A site that mixes hydrophobic side chains, acidic groups and exposed backbone asks a binder to bury nonpolar surface without leaving polar atoms short of partners. The site here, on a Fis family transcriptional regulator from Paraburkholderia terrae, combined helices bearing aromatic, aliphatic and glutamate side chains with a proline-rich loop. The binder was a nanobody (VHH).

Target sequence: MLLPLNAAAARAQSLNYHLAFAVCRSGSGKQDNFNQLTLVMYLTWLLQQRGYGALPVERYQAAEQGIESAFVRANDCGTWELTSEAAVSFEAILALHDSQLSIVPVHLIKSAEQVLMRVVAGEIPPPIPEAS

Starting nanobody: QVQLVESGGGLVQAGGSLRLSCAASGSISSFSTMGWYRQAPGKQRELVAAIFKEYFITYADSVKGRFTLSRDNAKNTVYLQMNSLKPEDTAVYYCNVRGGQLYWGQGTQVTVSS

Predicted complex (target, then binder):
């Protein structure tokens, strides 16, 4: 059985995402912080689809909508805001991601990151289903 | 249906600059990714830069710090500013977008002479 990240690496990765979330939640976030939230949202979803976690899809949809709303507001008004609903969803997503970092083999994390890069490049569509 | 028109290619000396444009016709607000790929003779097409959901930008390692991707939503256009060009940047540059389906432009030639 292949090994997960060592504890120091897992803690460093978790800290980066939790810091980005804290900055966004406080109202001090900027594009780079929201980009980090976008990455952890999609990575958490991709690992869940491989059997690591069971958050309802609605959590991911609300988080994604929160990111999109933050971008629209930033484009219109110059300020970045994370909605309360999105913040609740990101709390759940980050908690799940921390669990994933502790148990998911490194090669599966890297594989999911490669899929994420293909999504970003437009080679495959965004992976979270749209709300009906 | 989406039509993509690239422009801005040409011949330039090493160290010079070019600005590529890709104008998309159709609904640009439905696109999840807009970006640029390049293909040199005898090589595989490679990603140069992409913007995802209008805010997440990624670059190939070989172009970081030299190329800048930007978007003008009012004109449905994405730009690639290419500075400090090297002969290795010589290729046909293709605009691409993802809006349900993946769409490609016809390509624009960039030639960097030493």
């Amino acid at each position: 059985m292949l090994l997960p990240l060592n504890a120091a690496a897992a803690r460093a990765q978790s800290l980066n995402y939790h810091l980005a979330f804290a900055v966004c939640r406080s109202g001090s976030g900027k594009q780079d912080n929201f980009n980090q939230l976008t990455l952890v949202m999609y990575l958490t979803w991709l690992l869940q689809q491989r059997g690591y976690g069971a958050l309802p899809v609605e959590r991911y949809q609300a988080a994604e909508q929160g990111i999109e709303s933050a971008f629209v507001r930033a484009n219109d008004c110059g300020t970045w805001e994370l909605t309360s609903e999105a913040a609740v969803s990101f709390e759940a997503i980050l908690a799940l991601h921390d669990s994933q970092l502790s148990i998911v083999p490194v090669h599966l994390i890297k594989s999911a990151e490669q899929v994420l890069m293909r999504v970003v490049a437009g080679e495959i569509p965004p992976p979270i289903p749209e709300a009906s | 249906q989406v039509q993509l028109v690239e422009s801005g290619g040409g011949l330039v000396q090493a160290g010079g600059s070019l600005r590529l444009s890709c104008a998309a016709s159709g609904s640009i607000s439905s696109f999840s990714t807009m970006g640029w790929y390049r293909q040199a003779p005898g090589k595989q097409r490679e990603l140069v830069a992409a913007i995802f959901k209008e805010y997440f930008i990624t670059y190939a390692d070989s172009v970081k710090g030299r190329f800048t991707l930007s978007r003008d939503n009012a004109k449905n256009t994405v730009y690639l500013q290419m500075n400090s060009l090297k002969p290795e940047d010589t290729a046909v540059y293709y605009c691409n977008v993802r809006g349900g389906q993946l769409y490609w432009g016809q390509g624009t030639q960039v030639t960097v002479s030493s």

All structures and outcomes were computed, so statements about binding describe predicted interface quality, untested by experiment. Numbering is sequential along each chain and follows no antibody scheme.

In the starting model, CDR2 lay against the target's helices, while CDR1 and CDR3 met the stretch from V119 to P126, where a target helix runs into the loop. Each variant was made from and compared with the baseline, the best design up to that point. All mutations were in the binder.

## Variant 1: positions 55 and 56

Mutating Y to W at position 55 and F to E at position 56, both in CDR2, greatly reduced predicted binding. In the baseline, Y55 lay against target T38, I67 and F71, and F56 against target N35, L39 and V120. The variant could not be placed reliably. The larger ring may have been crowded, or the carboxylate costly to bury on a largely nonpolar patch, but the two effects could not be separated.

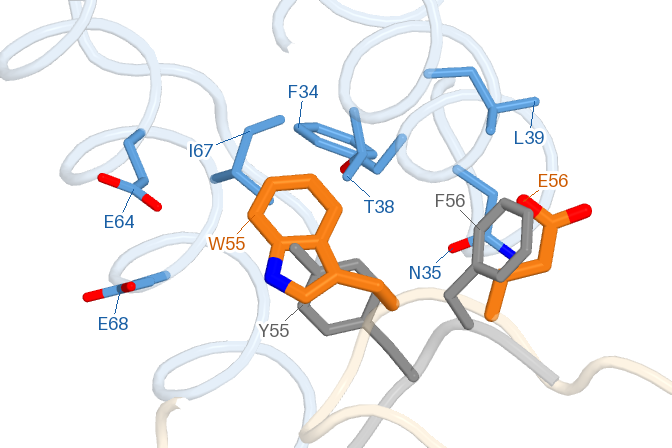
Y to W at position 55 and F to E at position 56, overlaid on the baseline pose, with old side chains gray, new ones orange and target residues, including T38, L39 and I67, blue. The close-ups each come from a single predicted structure, whose polar contacts are dashed; the description keeps to bonds found in a majority of the models.

## Variant 2: position 99

With G to L at position 99, in CDR3, the design ranked worse. Neither residue made lasting contact with the target. Elsewhere, binder T33 lost hydrogen bonds to the backbone of target V120 and G122, and binder E54 left target F71, although binder A50 gained contact with target A121. Replacing a flexible glycine may have shifted the fit indirectly. The starting design remained the baseline.

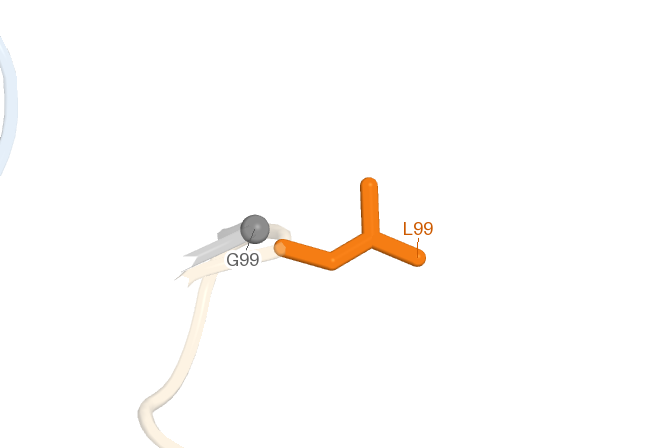
G to L at position 99, with no target residue near enough to be drawn.

## Variant 3: positions 55 and 96

Predicted binding improved with Y to F at position 55 and N to V at position 96. F55 gave up the backbone hydrogen bond that Y55 had made to target Q31, but kept target T38, I67 and F71 and added Y42 and E68. Neighboring F56 left target N35 and reached Y42 and L116, while binder T33 lost its bond to target G122. In CDR3, N96 had only grazed target A121, and V96 had no persistent partner.

Removing the hydroxyl plausibly let the ring settle more closely against the helices, though neither mutation was tested alone. Both were carried forward in the new baseline.

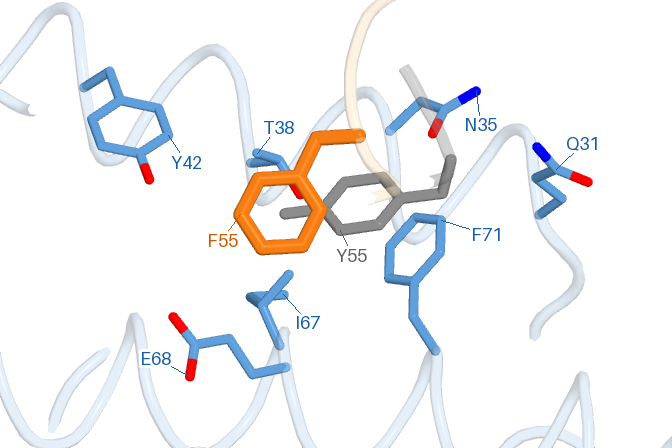
Y to F at position 55, among target Q31, T38, Y42, I67, E68 and F71.

## Variant 4: positions 52 and 55

F to L at both position 52 and position 55 was computed to be highly unfavorable. In the baseline, F52 had joined target Y42 to V119, V120 and P126, while F55 covered the adjacent helical surface. No dependable pose emerged for the variant. Leucine is hydrophobic too, so the result suggested that the size or flat shape of at least one ring mattered.

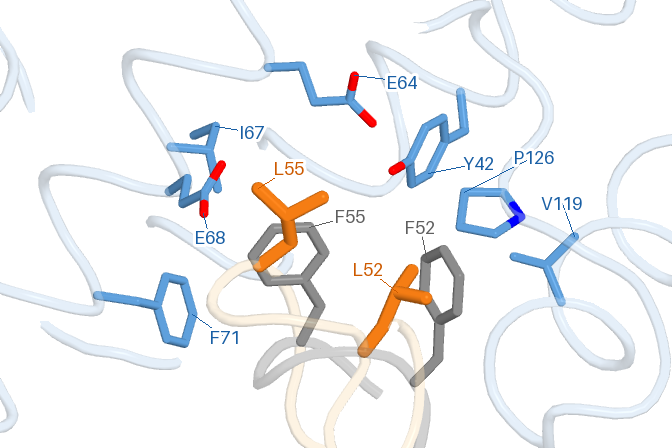
F to L at positions 52 and 55, near target Y42, I67, F71, V119 and P126.

## Variant 5: position 52

On its own, F to L at position 52 ranked far worse. L52 still touched target V120 but no longer reached Y42, V119 or P126. Binder F56 also slipped from target Y42 and L116 back toward N35. The phenyl ring apparently spanned a gap that leucine could not, and may have helped hold the rest of CDR2 in place.

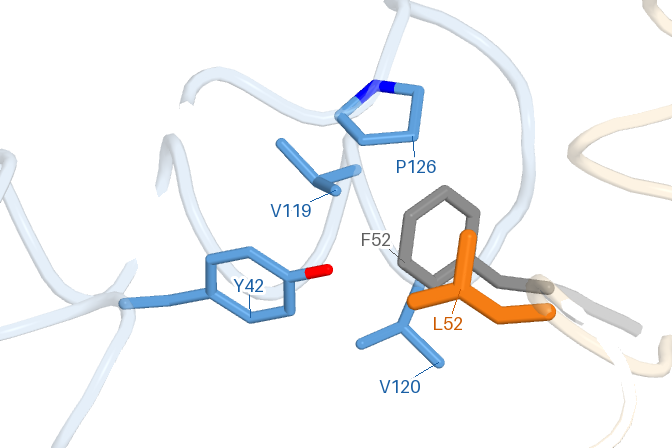
F to L at position 52, with target Y42, V119, V120 and P126.

## Variant 6: positions 33 and 53

Computed binding went down sharply after T to N at position 33, in CDR1, and K to Q at position 53, in CDR2. T33 had hydrogen-bonded to the backbone of target V119 and V120, and K53 had formed salt bridges with target E64 and E68. The variant's placement was uncertain. Glutamine lacks the charge for a salt bridge and asparagine holds its polar atoms differently from threonine, so either mutation could have been responsible.

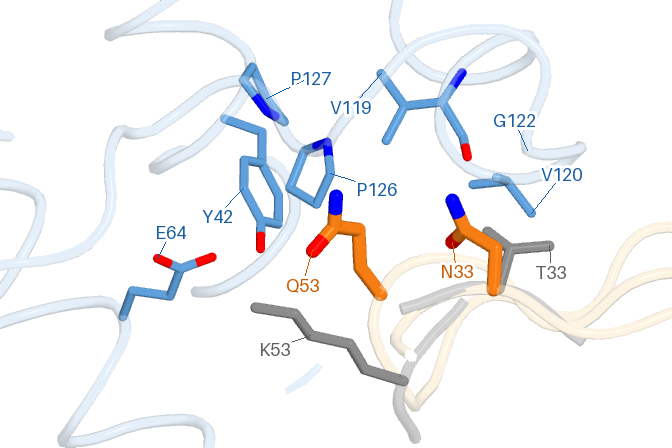
T to N at position 33 and K to Q at position 53, overlaid on the baseline pose near target E64, V119, V120 and G122.

## Variant 7: position 52

F to K at position 52 was expected to reduce affinity greatly. The prediction gave no trustworthy complex, but the baseline ring had been surrounded by target Y42, V119, V120 and P126. A lysine there would probably lose the broad packing face and bring a charge into mostly nonpolar surroundings.

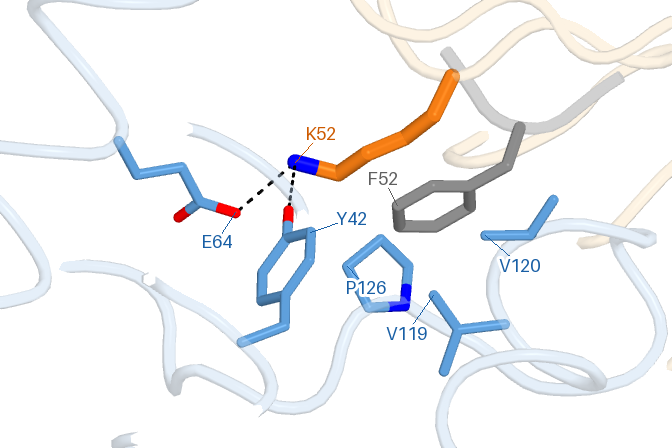
F to K at position 52, with target Y42, E64, V119, V120 and P126.

## Variant 8: position 98

The variant with R to Y at position 98, in CDR3, ranked far worse. R98 had hydrogen-bonded to the backbone of target G122 and E123 while lying along I124 and P125. With tyrosine, the binder found no convincing position. Arginine offers several hydrogen-bond donors on a long, flexible stem, a combination well suited to exposed carbonyls that a rigid phenol probably could not reproduce.

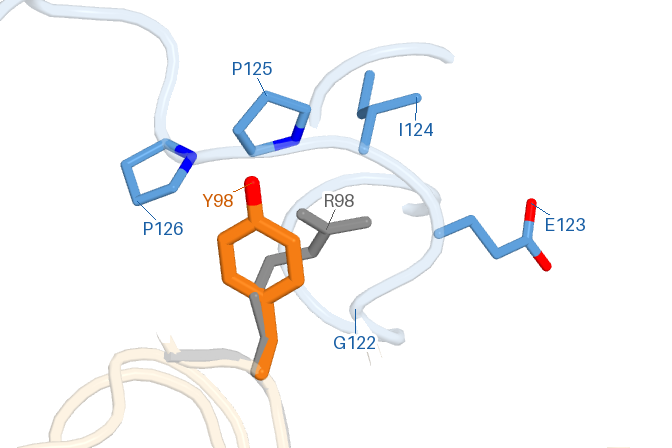
R to Y at position 98, overlaid on the baseline pose beside target residues G122 to P126.

## Variant 9: position 98

R to L at position 98 strongly reduced predicted binding. Again the complex could not be modelled with confidence. Leucine might supply some packing against target I124 and P125, but its side chain cannot hydrogen-bond to the loop backbone. Together with the tyrosine result, this pointed to a need for arginine's reach and polar tip.

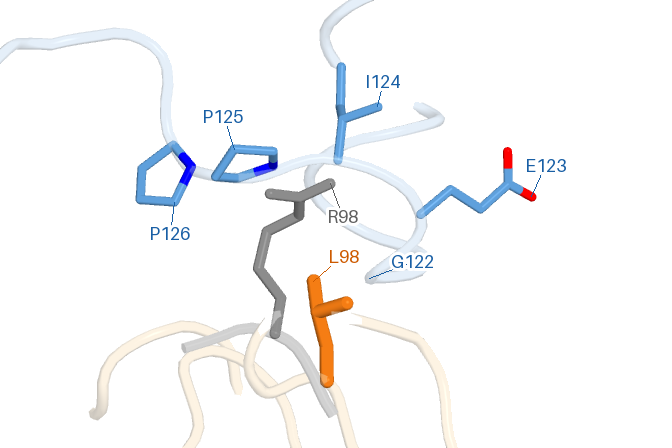
R to L at position 98, beside target residues G122 to P126.

## Variant 10: positions 52 and 54

Pairing F to Y at position 52 with E to D at position 54 was computed to be unfavorable. Y52 retained the contacts with target Y42, V119, V120 and P126, whereas the shorter D54 only brushed target F71, on which E54 had rested. The cost may have come from that looser contact or from burying the new hydroxyl. The drop was smaller than with leucine or lysine at position 52, consistent with a preference for a ring.

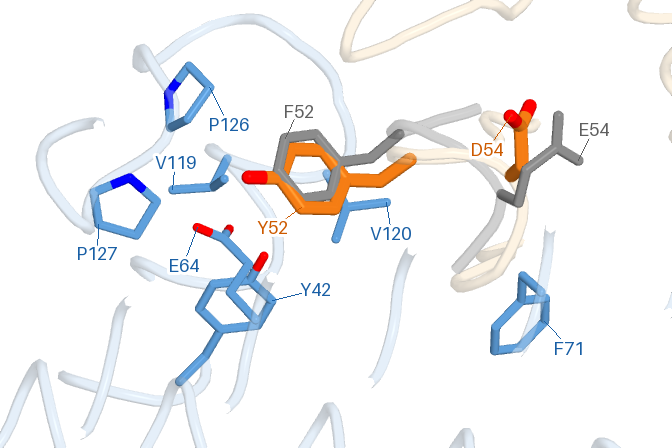
F to Y at position 52 and E to D at position 54, near target Y42, F71, V119, V120 and P126.

## Variant 11: positions 55 and 98

For F to Y at position 55 with R to Y at position 98, computed binding went down steeply. No reliable pose was available to show new contacts. Tyrosine at position 98 had already caused a large drop alone, presumably by removing arginine's bonds to the target loop, so this variant said little about restoring the hydroxyl at position 55.

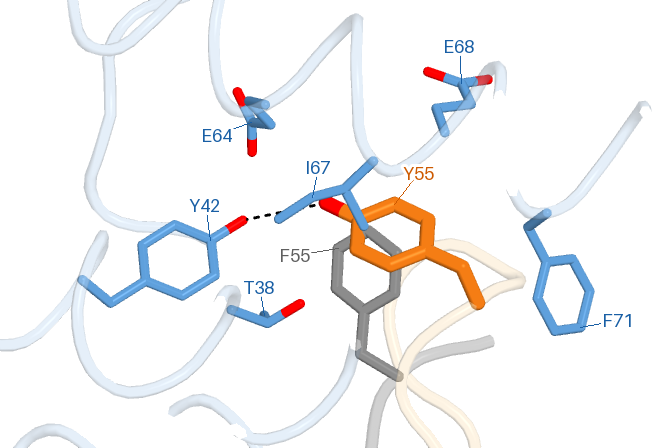
F to Y at position 55, among target T38, Y42, I67, E68 and F71.

## Variant 12: position 50

A to D at position 50, in CDR2, ranked far worse. A50 had made only glancing contact with target V120 and A121, and the variant had no well-defined binding mode. Aspartate probably forced a larger, charged group against this nonpolar helix end. A residue that contributes little contact can still be hard to replace.

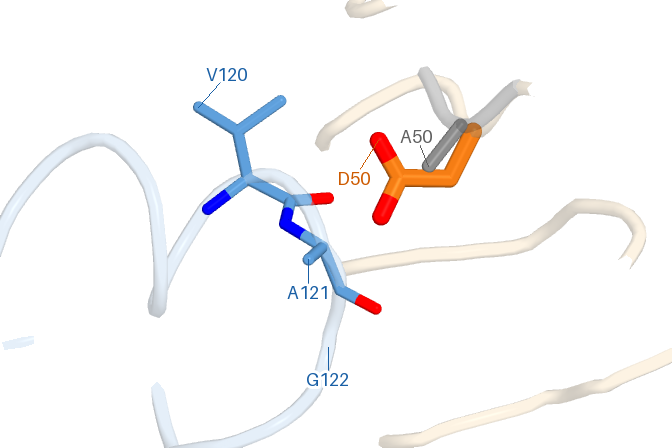
A to D at position 50, overlaid on the baseline pose near target V120, A121 and G122.

## Variant 13: positions 56 and 98

A large reduction in affinity was expected from F to G at position 56 combined with R to Y at position 98. Glycine removed the ring that had covered target T38, Y42, L116 and V120, and the resulting complex was too uncertain to interpret. That lost packing was plausibly costly, but the mutation at position 98 could have explained the outcome by itself.

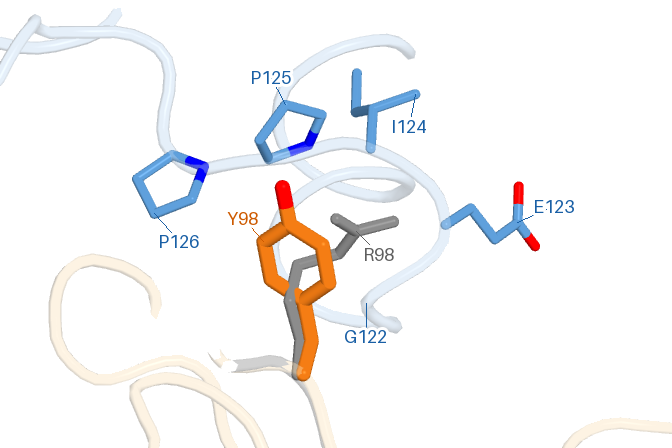
R to Y at position 98, overlaid on the baseline pose alongside target residues G122 to P126.

## Variant 14: positions 51 and 55

Predicted binding was much reduced by I to W at position 51 and F to N at position 55, both in CDR2. Position 51 had no stable target contact before or after. N55 regained the backbone hydrogen bond to target Q31 but kept only F71 of the ring's packing partners. Binder F56 lost target T38 and Y42, and binder T33 traded its backbone partner V119 for G122.

The Q31 bond thus seemed a poor substitute for aromatic packing, although the bulky tryptophan may also have distorted CDR2.

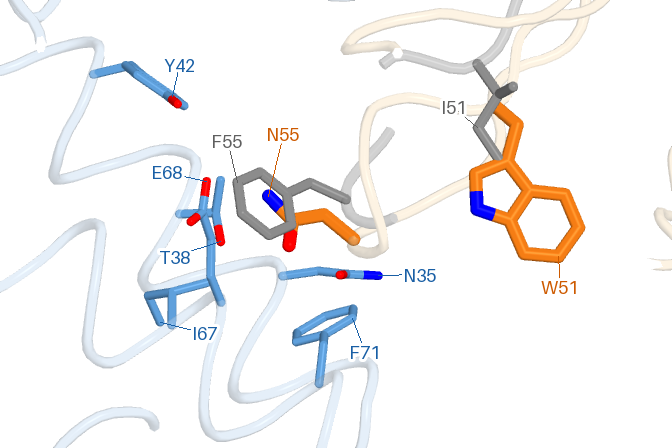
I to W at position 51 and F to N at position 55, with target T38, Y42, I67 and F71.

## Variant 15: positions 52 and 55

F to I at position 52 together with F to Y at position 55 was computed to be strongly unfavorable. The binder could not be positioned with any certainty. Since Y55 had been compatible with the starting pose, suspicion fell mainly on isoleucine, which like leucine may have failed to span target Y42 and P126. It was not tested separately.

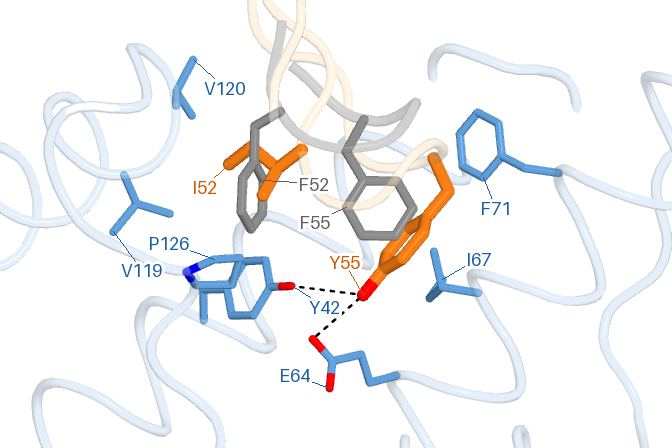
F to I at position 52 and F to Y at position 55, near target Y42, I67, F71, V120 and P126.

## Variant 16: position 54

E to R at position 54, in CDR2, was expected to enhance affinity. E54 had touched only target F71. R54 kept that contact, extended along target E68 and V72, and formed a salt bridge with E68. Binder K53 gave up its own bridge to E68 but retained target E64.

The mutation likely replaced repulsion near an acidic patch with attraction, giving each of these target glutamates its own partner while adding packing. This variant became the baseline.

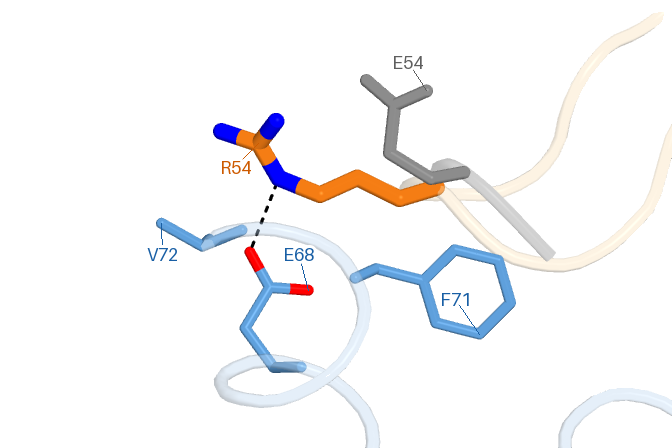
E to R at position 54, with target E68, F71 and V72.

## Variant 17: positions 54 and 56

With R to I at position 54 and F to I at position 56, the design ranked far worse. I54 made no sustained target contact, so both the salt bridge and the packing disappeared. I56 touched target N35 and T38 but missed L39, Y42, L116 and V120, and binder F55 withdrew from target Y42 and E68. The shorter, branched side chains appeared to lack the necessary reach, though their shares of the loss were unresolved. Neither was kept.

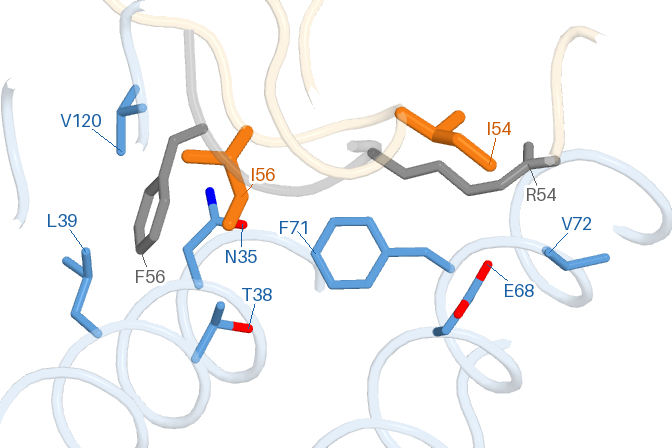
R to I at position 54 and F to I at position 56, near target N35, T38, L39, E68, F71 and V120.

## The resulting design

The best design was variant 16, which carried E to R at position 54, Y to F at position 55 and N to V at position 96. It ranked far better than the start, and its interface was predicted with confidence.

Final nanobody: QVQLVESGGGLVQAGGSLRLSCAASGSISSFSTMGWYRQAPGKQRELVAAIFKRFFITYADSVKGRFTLSRDNAKNTVYLQMNSLKPEDTAVYYCVVRGGQLYWGQGTQVTVSS

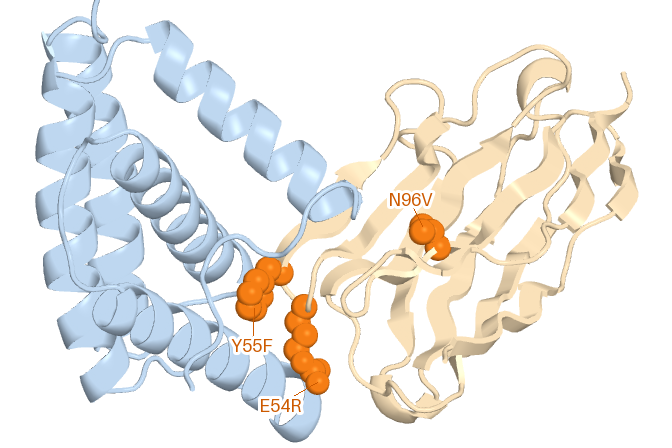
The whole final complex, with the target pale blue, the binder pale orange and the side chains that differ from the start as orange spheres.

The predictions favored an aromatic core in CDR2, with F52, F55 and F56 all meeting target Y42. F52 extended to target V119, V120 and P126, F55 to I67 and F71, and F56 to L39, L116 and V120. The evidence for a ring was firmest at position 52, where single mutations were tested. Positions 55 and 56 changed only alongside others, and the contribution of V96 remained unknown.

Around this core, the models favored long, positive side chains at binder positions 53 and 54, facing target E64 and E68, with the clearest support for R54. They also favored hydrogen-bonding groups for the target's exposed backbone: the short T33 at the helix end and, more firmly established, the long R98 along the loop.

The changes to avoid, on these predictions, were aliphatic or polar replacements for the CDR2 rings, charged groups facing the nonpolar patch around target V120, tyrosine or leucine in place of binder R98, and a bulky residue such as leucine in place of binder G99.